# Designing a nanobody against OpuCA

The target was the carnitine transport ATP-binding protein OpuCA.

Target sequence: MTNLLELKNISKSYKNKQVLVDINVTIESGEIISLLGPSGCGKTTLLNIILGLTEQTGGQLLYNGQDISKKSMQERGFNIVFQDFALFPHLNAYDNIVYGLKNKNKQMSKEDVQEYIDFLELTPHLQKKIHELSGGQKQRVSIARTLVMQPNILLLDEPLSALDGVIKESIKERIKSIAREFNLTTIIVTHDPEEALTLSDKVLIINEGTVAQFGTPHEIVAAPKNSFIEDFILKQLHIKRNNIYQLFGETYA

Starting nanobody, numbered sequentially along its chain: QVQLVESGGGLVQAGGSLRLSCTASGRTSLIIEMAWFRQAPGKERDRVSAIVVRSGATWYHDSVKGRFTISRDNAKNTVYLQMNSLKPEDTAVYYCAANAFSAKTYTLEYNYWGQGTQVTVSS

Co-folded model of the target and the binder:
């Protein structure tokens, strides 16, 4: 597949303070990319630049080879699921899902909408009000609402942060299935290295406004580029792995 | 529930050009990807080019890269294959294919096919 989204020499400054410095990233169609980094590293600014909510100070943002830096958020067709899901509490699950389809420019048959509902296992919950849904069900309703709008790129802002461990694993597999089944390029913002490394095709690690490392989970684990990757991300994962092996009485061969 | 109709095939001399069209009808809103395949006599069907409907991202087989261009008219549900600098080895029946999403089946495969259009490149 061709490169879908390219960030070339992206920079962002506010009143002489650089927030992003020389960001170069290439995202292929259908990839799941996690954006990972500490608070204040610039990842929210980068997300807003991709969405079109904030203009970069320098560089180019290319979509299918076309510079989209001047296109509005609506023109880009990149849809985001926020951490709080932003569901309309006065509407039931179904009415939330189809809310955007009431626009005369977006037509989808009831049968086609049902395919998304079935995929996300929401059929028994369609008539429930938002307060009657579990956190996982709310998340799936928010994803369905986004998917029926047929976005060019799906963005998920901390999609697992409010979920319990077992529910997290189920939602991780659902996100992978969504990207696969729809060939949908997906960008996930997370603070959790384990989530990023187990969910994504590639992980973009930002530190102090720069790319600390961009690569596959295997590349990051096997060939960390600097001490930040080793000390902040990998040490915690290695400790966790070792503790689990000791707990079950297993040794790593 | 998706129907694909190809057109634009024919006879052309080496070095010439042809443009194939494939129009989709029926339940087209769930189409994720459309592609062109070709099958020469006695050979397996090979993918030539593909386009992701939503993003417009494209793929080309190495043997046609730089010579063939796939594009899509979203309003007409039509995919085009512009074939330039044609060679005798491009001679084949060209098929349009689509991958349409269904929640009931696991599918990363093309589940709808056209009847094909003959392209013949003479030396």
């Amino acid at each position: 597949m061709t490169n879908l989204l390219e960030l070339k020499n992206i920079s962002k400054s506010y009143k002489n303070k650089q927030v992003l410095v020389d960001i170069n990233v290439t995202i292929e169609s259908g990839e799941i990319i996690s954006l990972l980094g500490p608070s204040g590293c610039g990842k929210t600014t980068l997300l807003n630049i991709i969405l079109g909510l904030t203009e970069q100070t320098g560089g180019q943002l290319l979509y299918n080879g076309q510079d989209i830096s001047k296109k509005s958020m609506q023109e880009r067709g990149f849809n985001i699921v926020f951490q709080d899901f932003a569901l309309f509490p006065h509407l039931n699950a179904y009415d939330n899902i189809v809310y955007g389809l009431k626009n005369k420019n977006k037509q989808m048959s009831k049968e086609d909408v049902q395919e998304y509902i079935d995929f996300l296992e929401l059929t028994p919950h369609l008539q429930k009000k938002i307060h009657e849904l579990s956190g996982g069900q709310k998340q799936r309703v928010s994803i369905a609402r986004t998917l029926v709008m047929q976005p060019n790129i799906l963005l998920l802002d901390e999609p697992l942060s409010a979920l319990d461990g077992v529910i997290k694993e189920s939602i991780k597999e659902r996100i992978k299935s969504i990207a696969r089944e729809f060939n949908l390029t997906t960008i996930i913002v997370t603070h959790d290295p384990e989530e990023a490394l187990t969910l994504s095709d590639k992980v973009l690690i930002i530190n102090e406004g720069t790319v600390a490392q961009f690569g596959t989970p295997h590349e990051i684990v096997a060939a960390p580029k600097n001490s930040f990757i080793e000390d902040f991300i990998l040490k915690q994962l290695h400790i966790k792995r070792n503790n689990i092996y000791q707990l079950f009485g297993e040794t790593y061969a | 529930q998706v129907q694909l109709v190809e057109s634009g095939g024919g006879l052309v001399q080496a070095g010439g050009s042809l443009r194939l069209s494939c129009t989709a009808s029926g339940r087209t809103s769930l189409i994720i990807e459309m592609a062109w395949f070709r099958q020469a006599p006695g050979k397996e069907r090979d993918r030539v080019s593909a386009i992701v409907v939503r993003s417009g991202a494209t793929w080309y087989h190495d043997s046609v890269k730089g010579r063939f261009t796939i594009s899509r008219d979203n309003a007409k549900n039509t995919v085009y294959l512009q074939m330039n600098s044609l060679k005798p080895e491009d001679t084949a029946v060209y098929y349009c294919a689509a991958n349409a999403f269904s929640a009931k089946t696991y599918t990363l495969e093309y589940n709808y096919w056209g009847q094909g259009t003959q392209v013949t490149v003479s030396s």

Every structure and binding effect described here was predicted by computation, not measured.

## CDR1 and CDR3 at the acidic helices

The first variant, R27K, changed a CDR1 arginine that formed salt bridges with target D112 and E115. Predicted affinity decreased, and the starting design remained the running best. The nanobody could no longer be placed reliably. Lysine kept the charge, so arginine's reach and forked tip probably mattered.

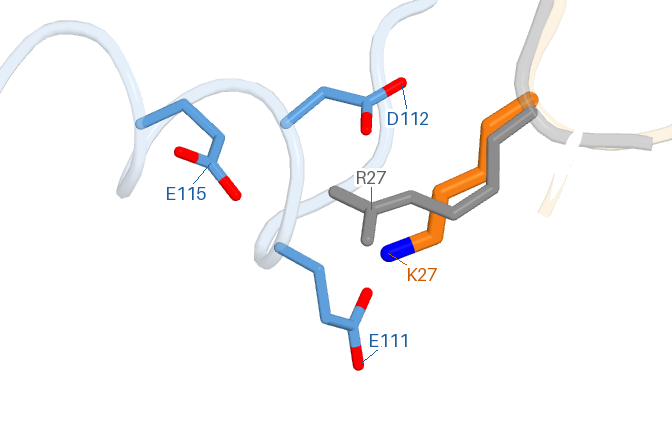
R27K overlaid on the earlier pose, with the old side chain gray, the new one orange, and target E111, D112 and E115 blue. In every panel, a dashed line is a polar contact in that particular model; the text follows the consensus of the predictions, so the two can differ.

A103S+T107G altered CDR3, where A103 lay against target E115, D118 and F119, with a backbone hydrogen bond to E115, and T107 grazed target E181. The pair ranked better and became the running best. S103 kept alanine's contacts and added a side-chain hydrogen bond to E115, while the G107 backbone bonded to E181. Either could explain the predicted gain.

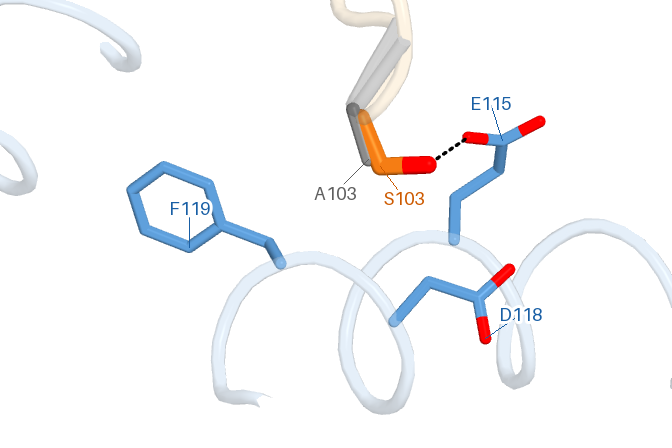
A103S beside target E115, D118 and F119.

## CDR2 and the target's N-terminus

V52F enlarged a valine that rested on target M1 and N183. The predicted loss was large, and valine stayed. No dependable binding arrangement emerged, perhaps because the ring was hard to accommodate there.

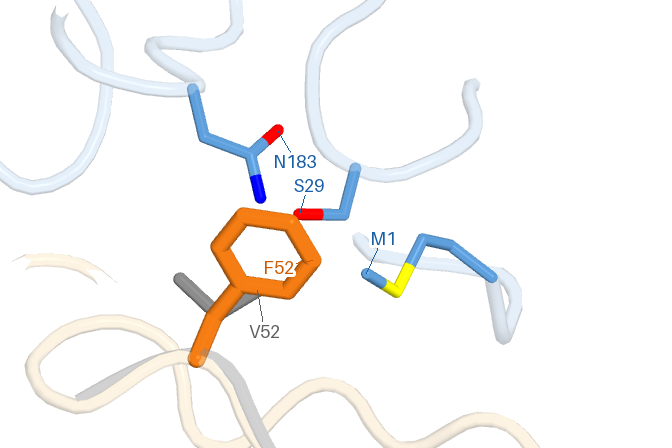
V52F overlaid on the earlier pose, near target M1, S29 and N183.

T58R replaced a threonine whose backbone hydrogen-bonded to target T2. Predicted affinity was essentially unchanged, and the variant was set aside. R58 only brushed target M1 and T2, and the contacts did not explain why losing the bonds cost so little.

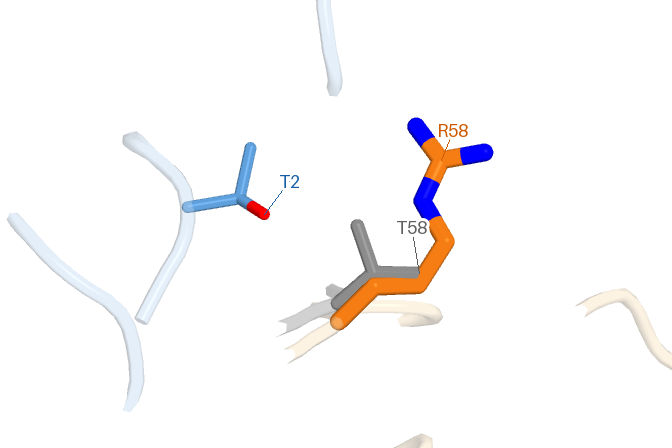
T58R beside target T2.

S55T added a methyl group to a serine that touched target L4 and made a backbone hydrogen bond to N64. The variant ranked about the same, so serine was retained. Threonine preserved both interactions, suggesting that the methyl fitted but added little.

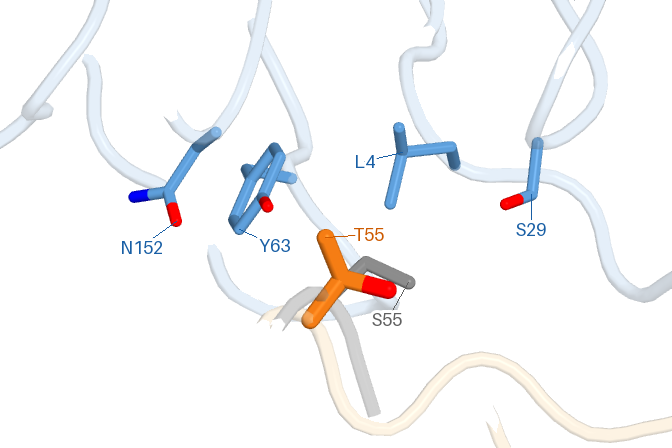
S55T among target L4, S29, Y63 and N152.

## CDR1 and CDR2 across the helices and loops

L30V+R54L changed two loops. L30 sat against target D112, E115 and Y116, while R54 leaned on target Q150 and bonded to its backbone, close to the like-charged target K106. The variant was expected to be a much weaker binder and was dropped. Its placement was uncertain. Any relief of repulsion was presumably outweighed by valine's shorter reach, the loss of arginine's hydrogen bond, or both.

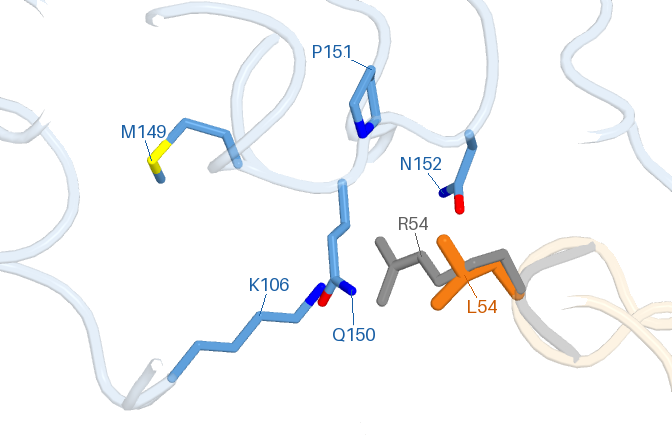
R54L overlaid on the earlier pose, near target K106, Q150 and N152.

R27G removed the side chain that bridged target D112 and E115. Predicted affinity decreased sharply, and arginine stayed. The complex could not be modelled with confidence. Glycine offers no charge and loosens the backbone, and together with R27K this suggested a need for arginine itself.

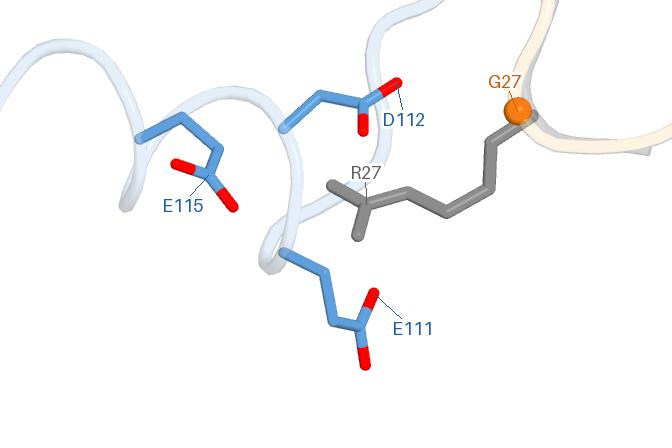
R27G overlaid on the earlier pose, near target E111, D112 and E115.

I32F+V52I enlarged two hydrophobic residues, I32 on target F182 and V52 on target M1 and N183. The pair was expected to hurt and was not kept. F32 reached E181 as well as F182, but I52 held only N183. Elsewhere, binder S55 lost its packing against target L4, and S103 its packing against target E115. Extra bulk at either position may have shifted the nanobody.

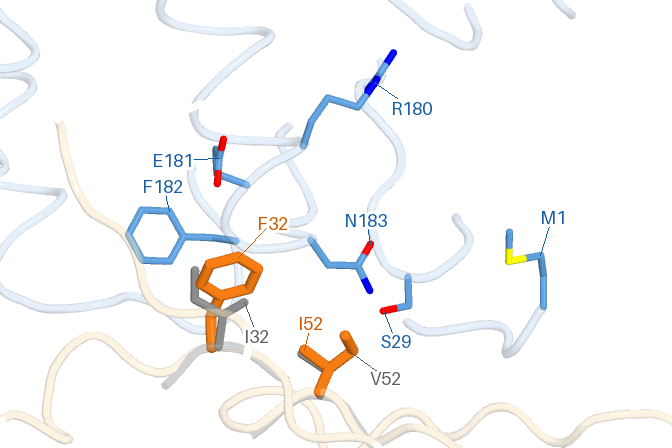
I32F+V52I with target M1, E181, F182 and N183.

L30I+S55Q altered the leucine lying on target D112, E115 and Y116 and the serine contacting target L4 and N64. It ranked far worse and was discarded. With no reliable geometry, the cause remained open: isoleucine's earlier branch may have fitted the helix poorly, or glutamine may have been too long.

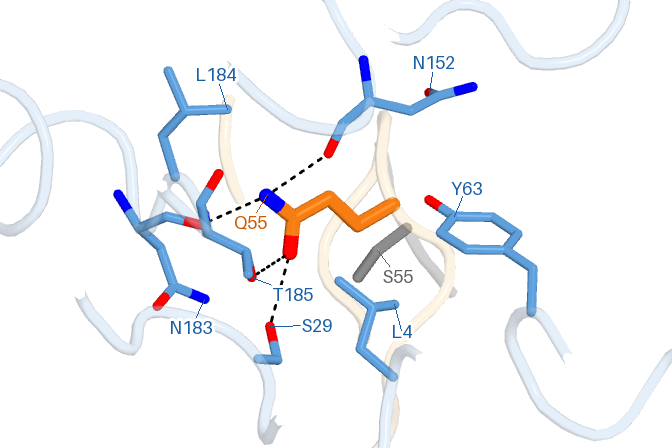
S55Q among target L4, Y63, N152 and N183.

## Around target F119 and F182

G56S+Y106F changed two peripheral residues, G56 just reaching target N64 and Y106 just reaching target E181. The predicted effect was neutral, and the running best stood. S56 remained marginal, while F106 settled against target F119 and E181. Added packing did not necessarily mean higher predicted affinity.

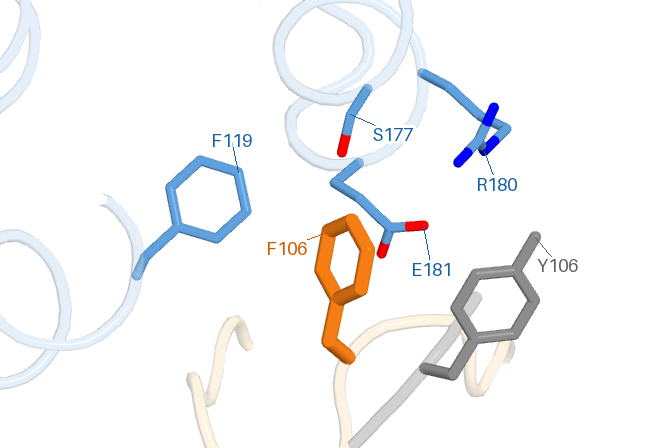
Y106F near target F119, S177, R180 and E181.

S103Y replaced the serine that hydrogen-bonded to target E115 and nestled against E115, D118 and F119. A large predicted loss followed, so serine remained. The nanobody had no well-defined position. Tyrosine also carries a hydroxyl, but on a ring probably too large for this close approach.

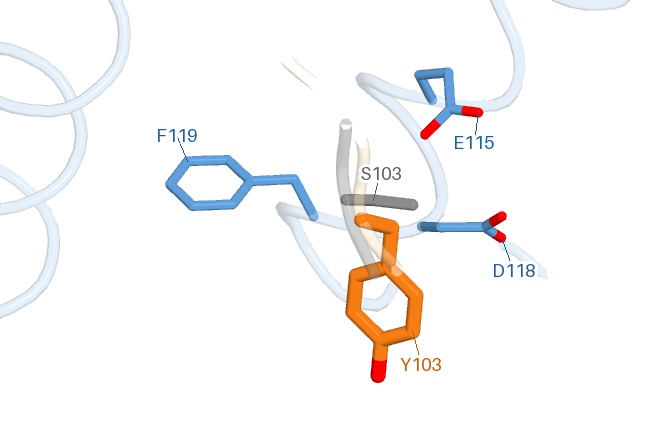
S103Y beside target E115, D118 and F119.

I32Q+S102L made the isoleucine on target F182 polar and enlarged a serine that skimmed target E115. Predicted affinity decreased steeply, and neither mutation was kept. No trustworthy complex resulted. Glutamine may have suited the aromatic neighbour poorly, or leucine may have crowded the acidic helix.

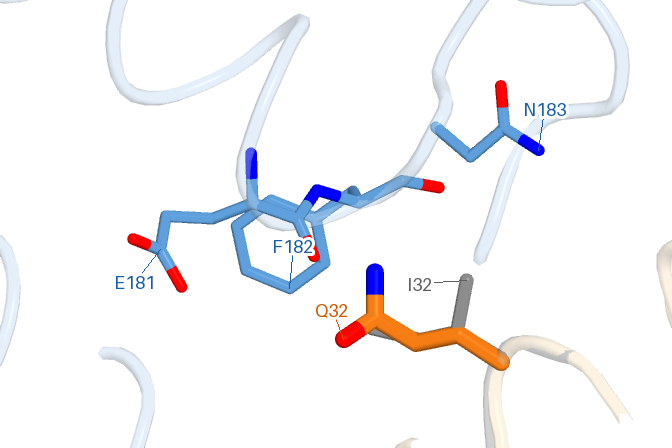
I32Q overlaid on the earlier pose, near target E181, F182 and N183.

## The CDR2 backbone along target T2

A57G+T58R combined the earlier arginine mutation with a neighbouring glycine. A57 had lightly touched target M1, T2, S29 and N64, and the T58 backbone had bonded to T2. The variant was expected to be a stronger binder and became the running best.

This time R58 kept the backbone bonds and also packed against T2. Binder Y60 reached T2 too, and S55 gained a backbone bond to target Y63, although V52 lost target M1. Since T58R alone had been neutral, glycine seemed necessary, by itself or with arginine, perhaps because it let the loop settle closer.

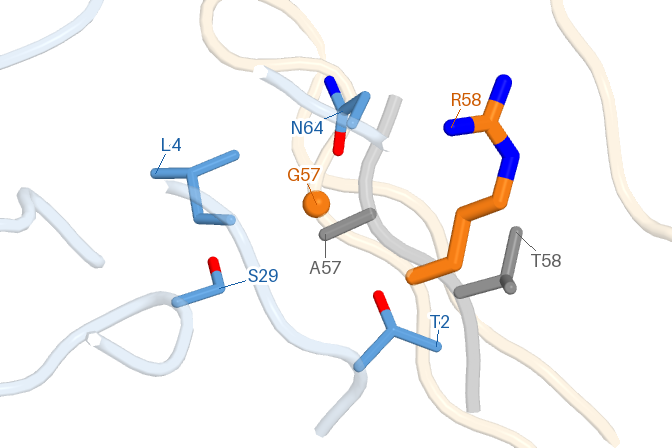
A57G+T58R with target T2, L4, S29 and N64.

## The helix carrying target E115

L30Y+S103N enlarged two residues on one helix. L30 contacted target D112, E115 and Y116, while S103 bonded to target E115 and also touched D118 and F119. The pair was expected to hurt greatly and was rejected. Its binding mode was unresolved. Crowding at either position was plausible, consistent with S103Y.

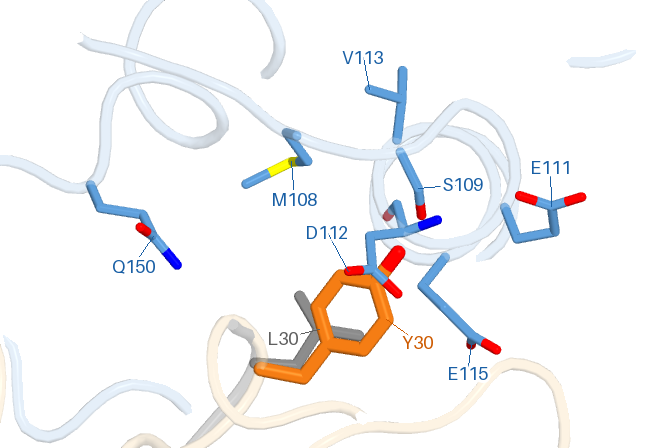
L30Y overlaid on the earlier pose, near target E111, D112, E115 and Q150.

## The patch from target R180 to N183

N99R changed a CDR3 asparagine that had no consistent contact with the target. Predicted affinity increased, making this the running best. R99 formed a salt bridge with target E181 and hydrogen-bonded to its backbone, while binder G107 lost its own bond to E181. The long, positive side chain apparently reached an acidic partner that asparagine could not, more than repaying that loss.

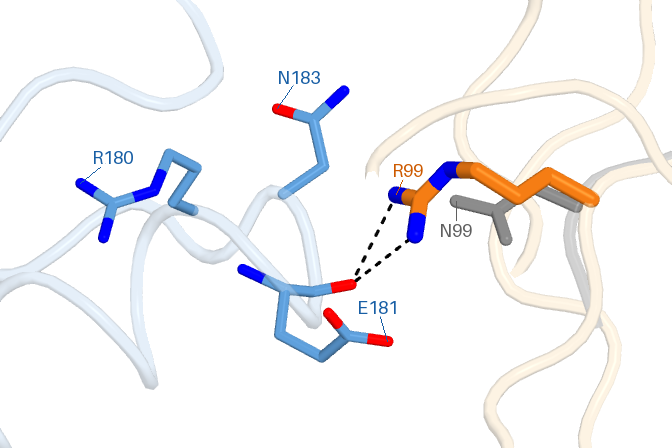
N99R beside target R180, E181 and N183.

V52F+L108G enlarged the valine on target N183 and removed a leucine side chain resting on target R180. It ranked worse and was not adopted. F52 still met N183, but G108 only grazed target E181. Binder R54 and G107 gained hydrogen bonds to target N152 and E181, respectively. However, S55 lost its bond to target Y63 and its packing against N152, and R58 lost its backbone-to-backbone bond with target T2. The ring may have displaced CDR2, though losing the leucine could also have contributed.

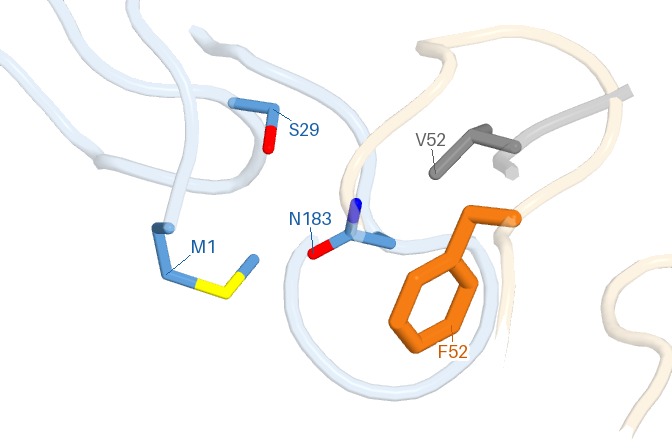
V52F near target M1, S29 and N183.

## The whole interface

The best design carried A57G+T58R+N99R+A103S+T107G. It ranked far better than the start, and its interface was predicted with moderate confidence.

Final sequence: QVQLVESGGGLVQAGGSLRLSCTASGRTSLIIEMAWFRQAPGKERDRVSAIVVRSGGRWYHDSVKGRFTISRDNAKNTVYLQMNSLKPEDTAVYYCAARAFSSKTYGLEYNYWGQGTQVTVSS

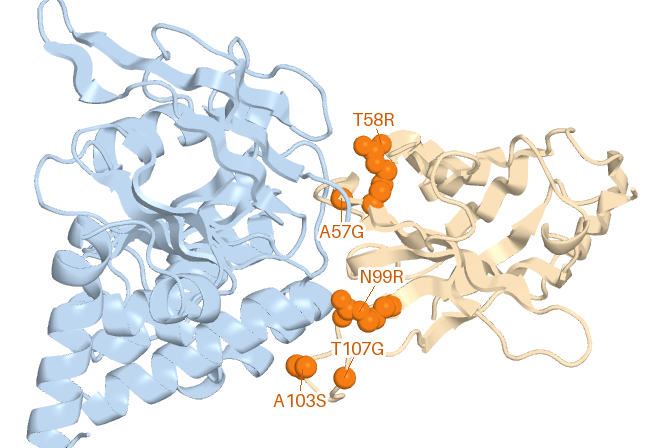
The final complex, with the target pale blue, the binder pale orange, and side chains that differ from the start as orange spheres.

The predictions favored arginines facing the target's acidic residues: binder R27 at D112 and E115, and binder R99 at E181. They also favored keeping the hydrophobic contacts, with L30 on target Y116 and its neighbours, I32 on target F182 and a compact V52 on target N183. Binder F101, never mutated, spanned both helices. Position 103 appeared to suit a small residue able to hydrogen-bond to target E115. In CDR2, the favored arrangement was R54 on target Q150, serine or threonine at 55, and G57 with R58 bonding along target T2.

The predictions disfavored lysine or glycine at binder position 27 and aromatic bulk at 52 or 103. Variants replacing L30, I32, R54 or L108 also brought predicted losses, although each carried a second mutation that may have been responsible.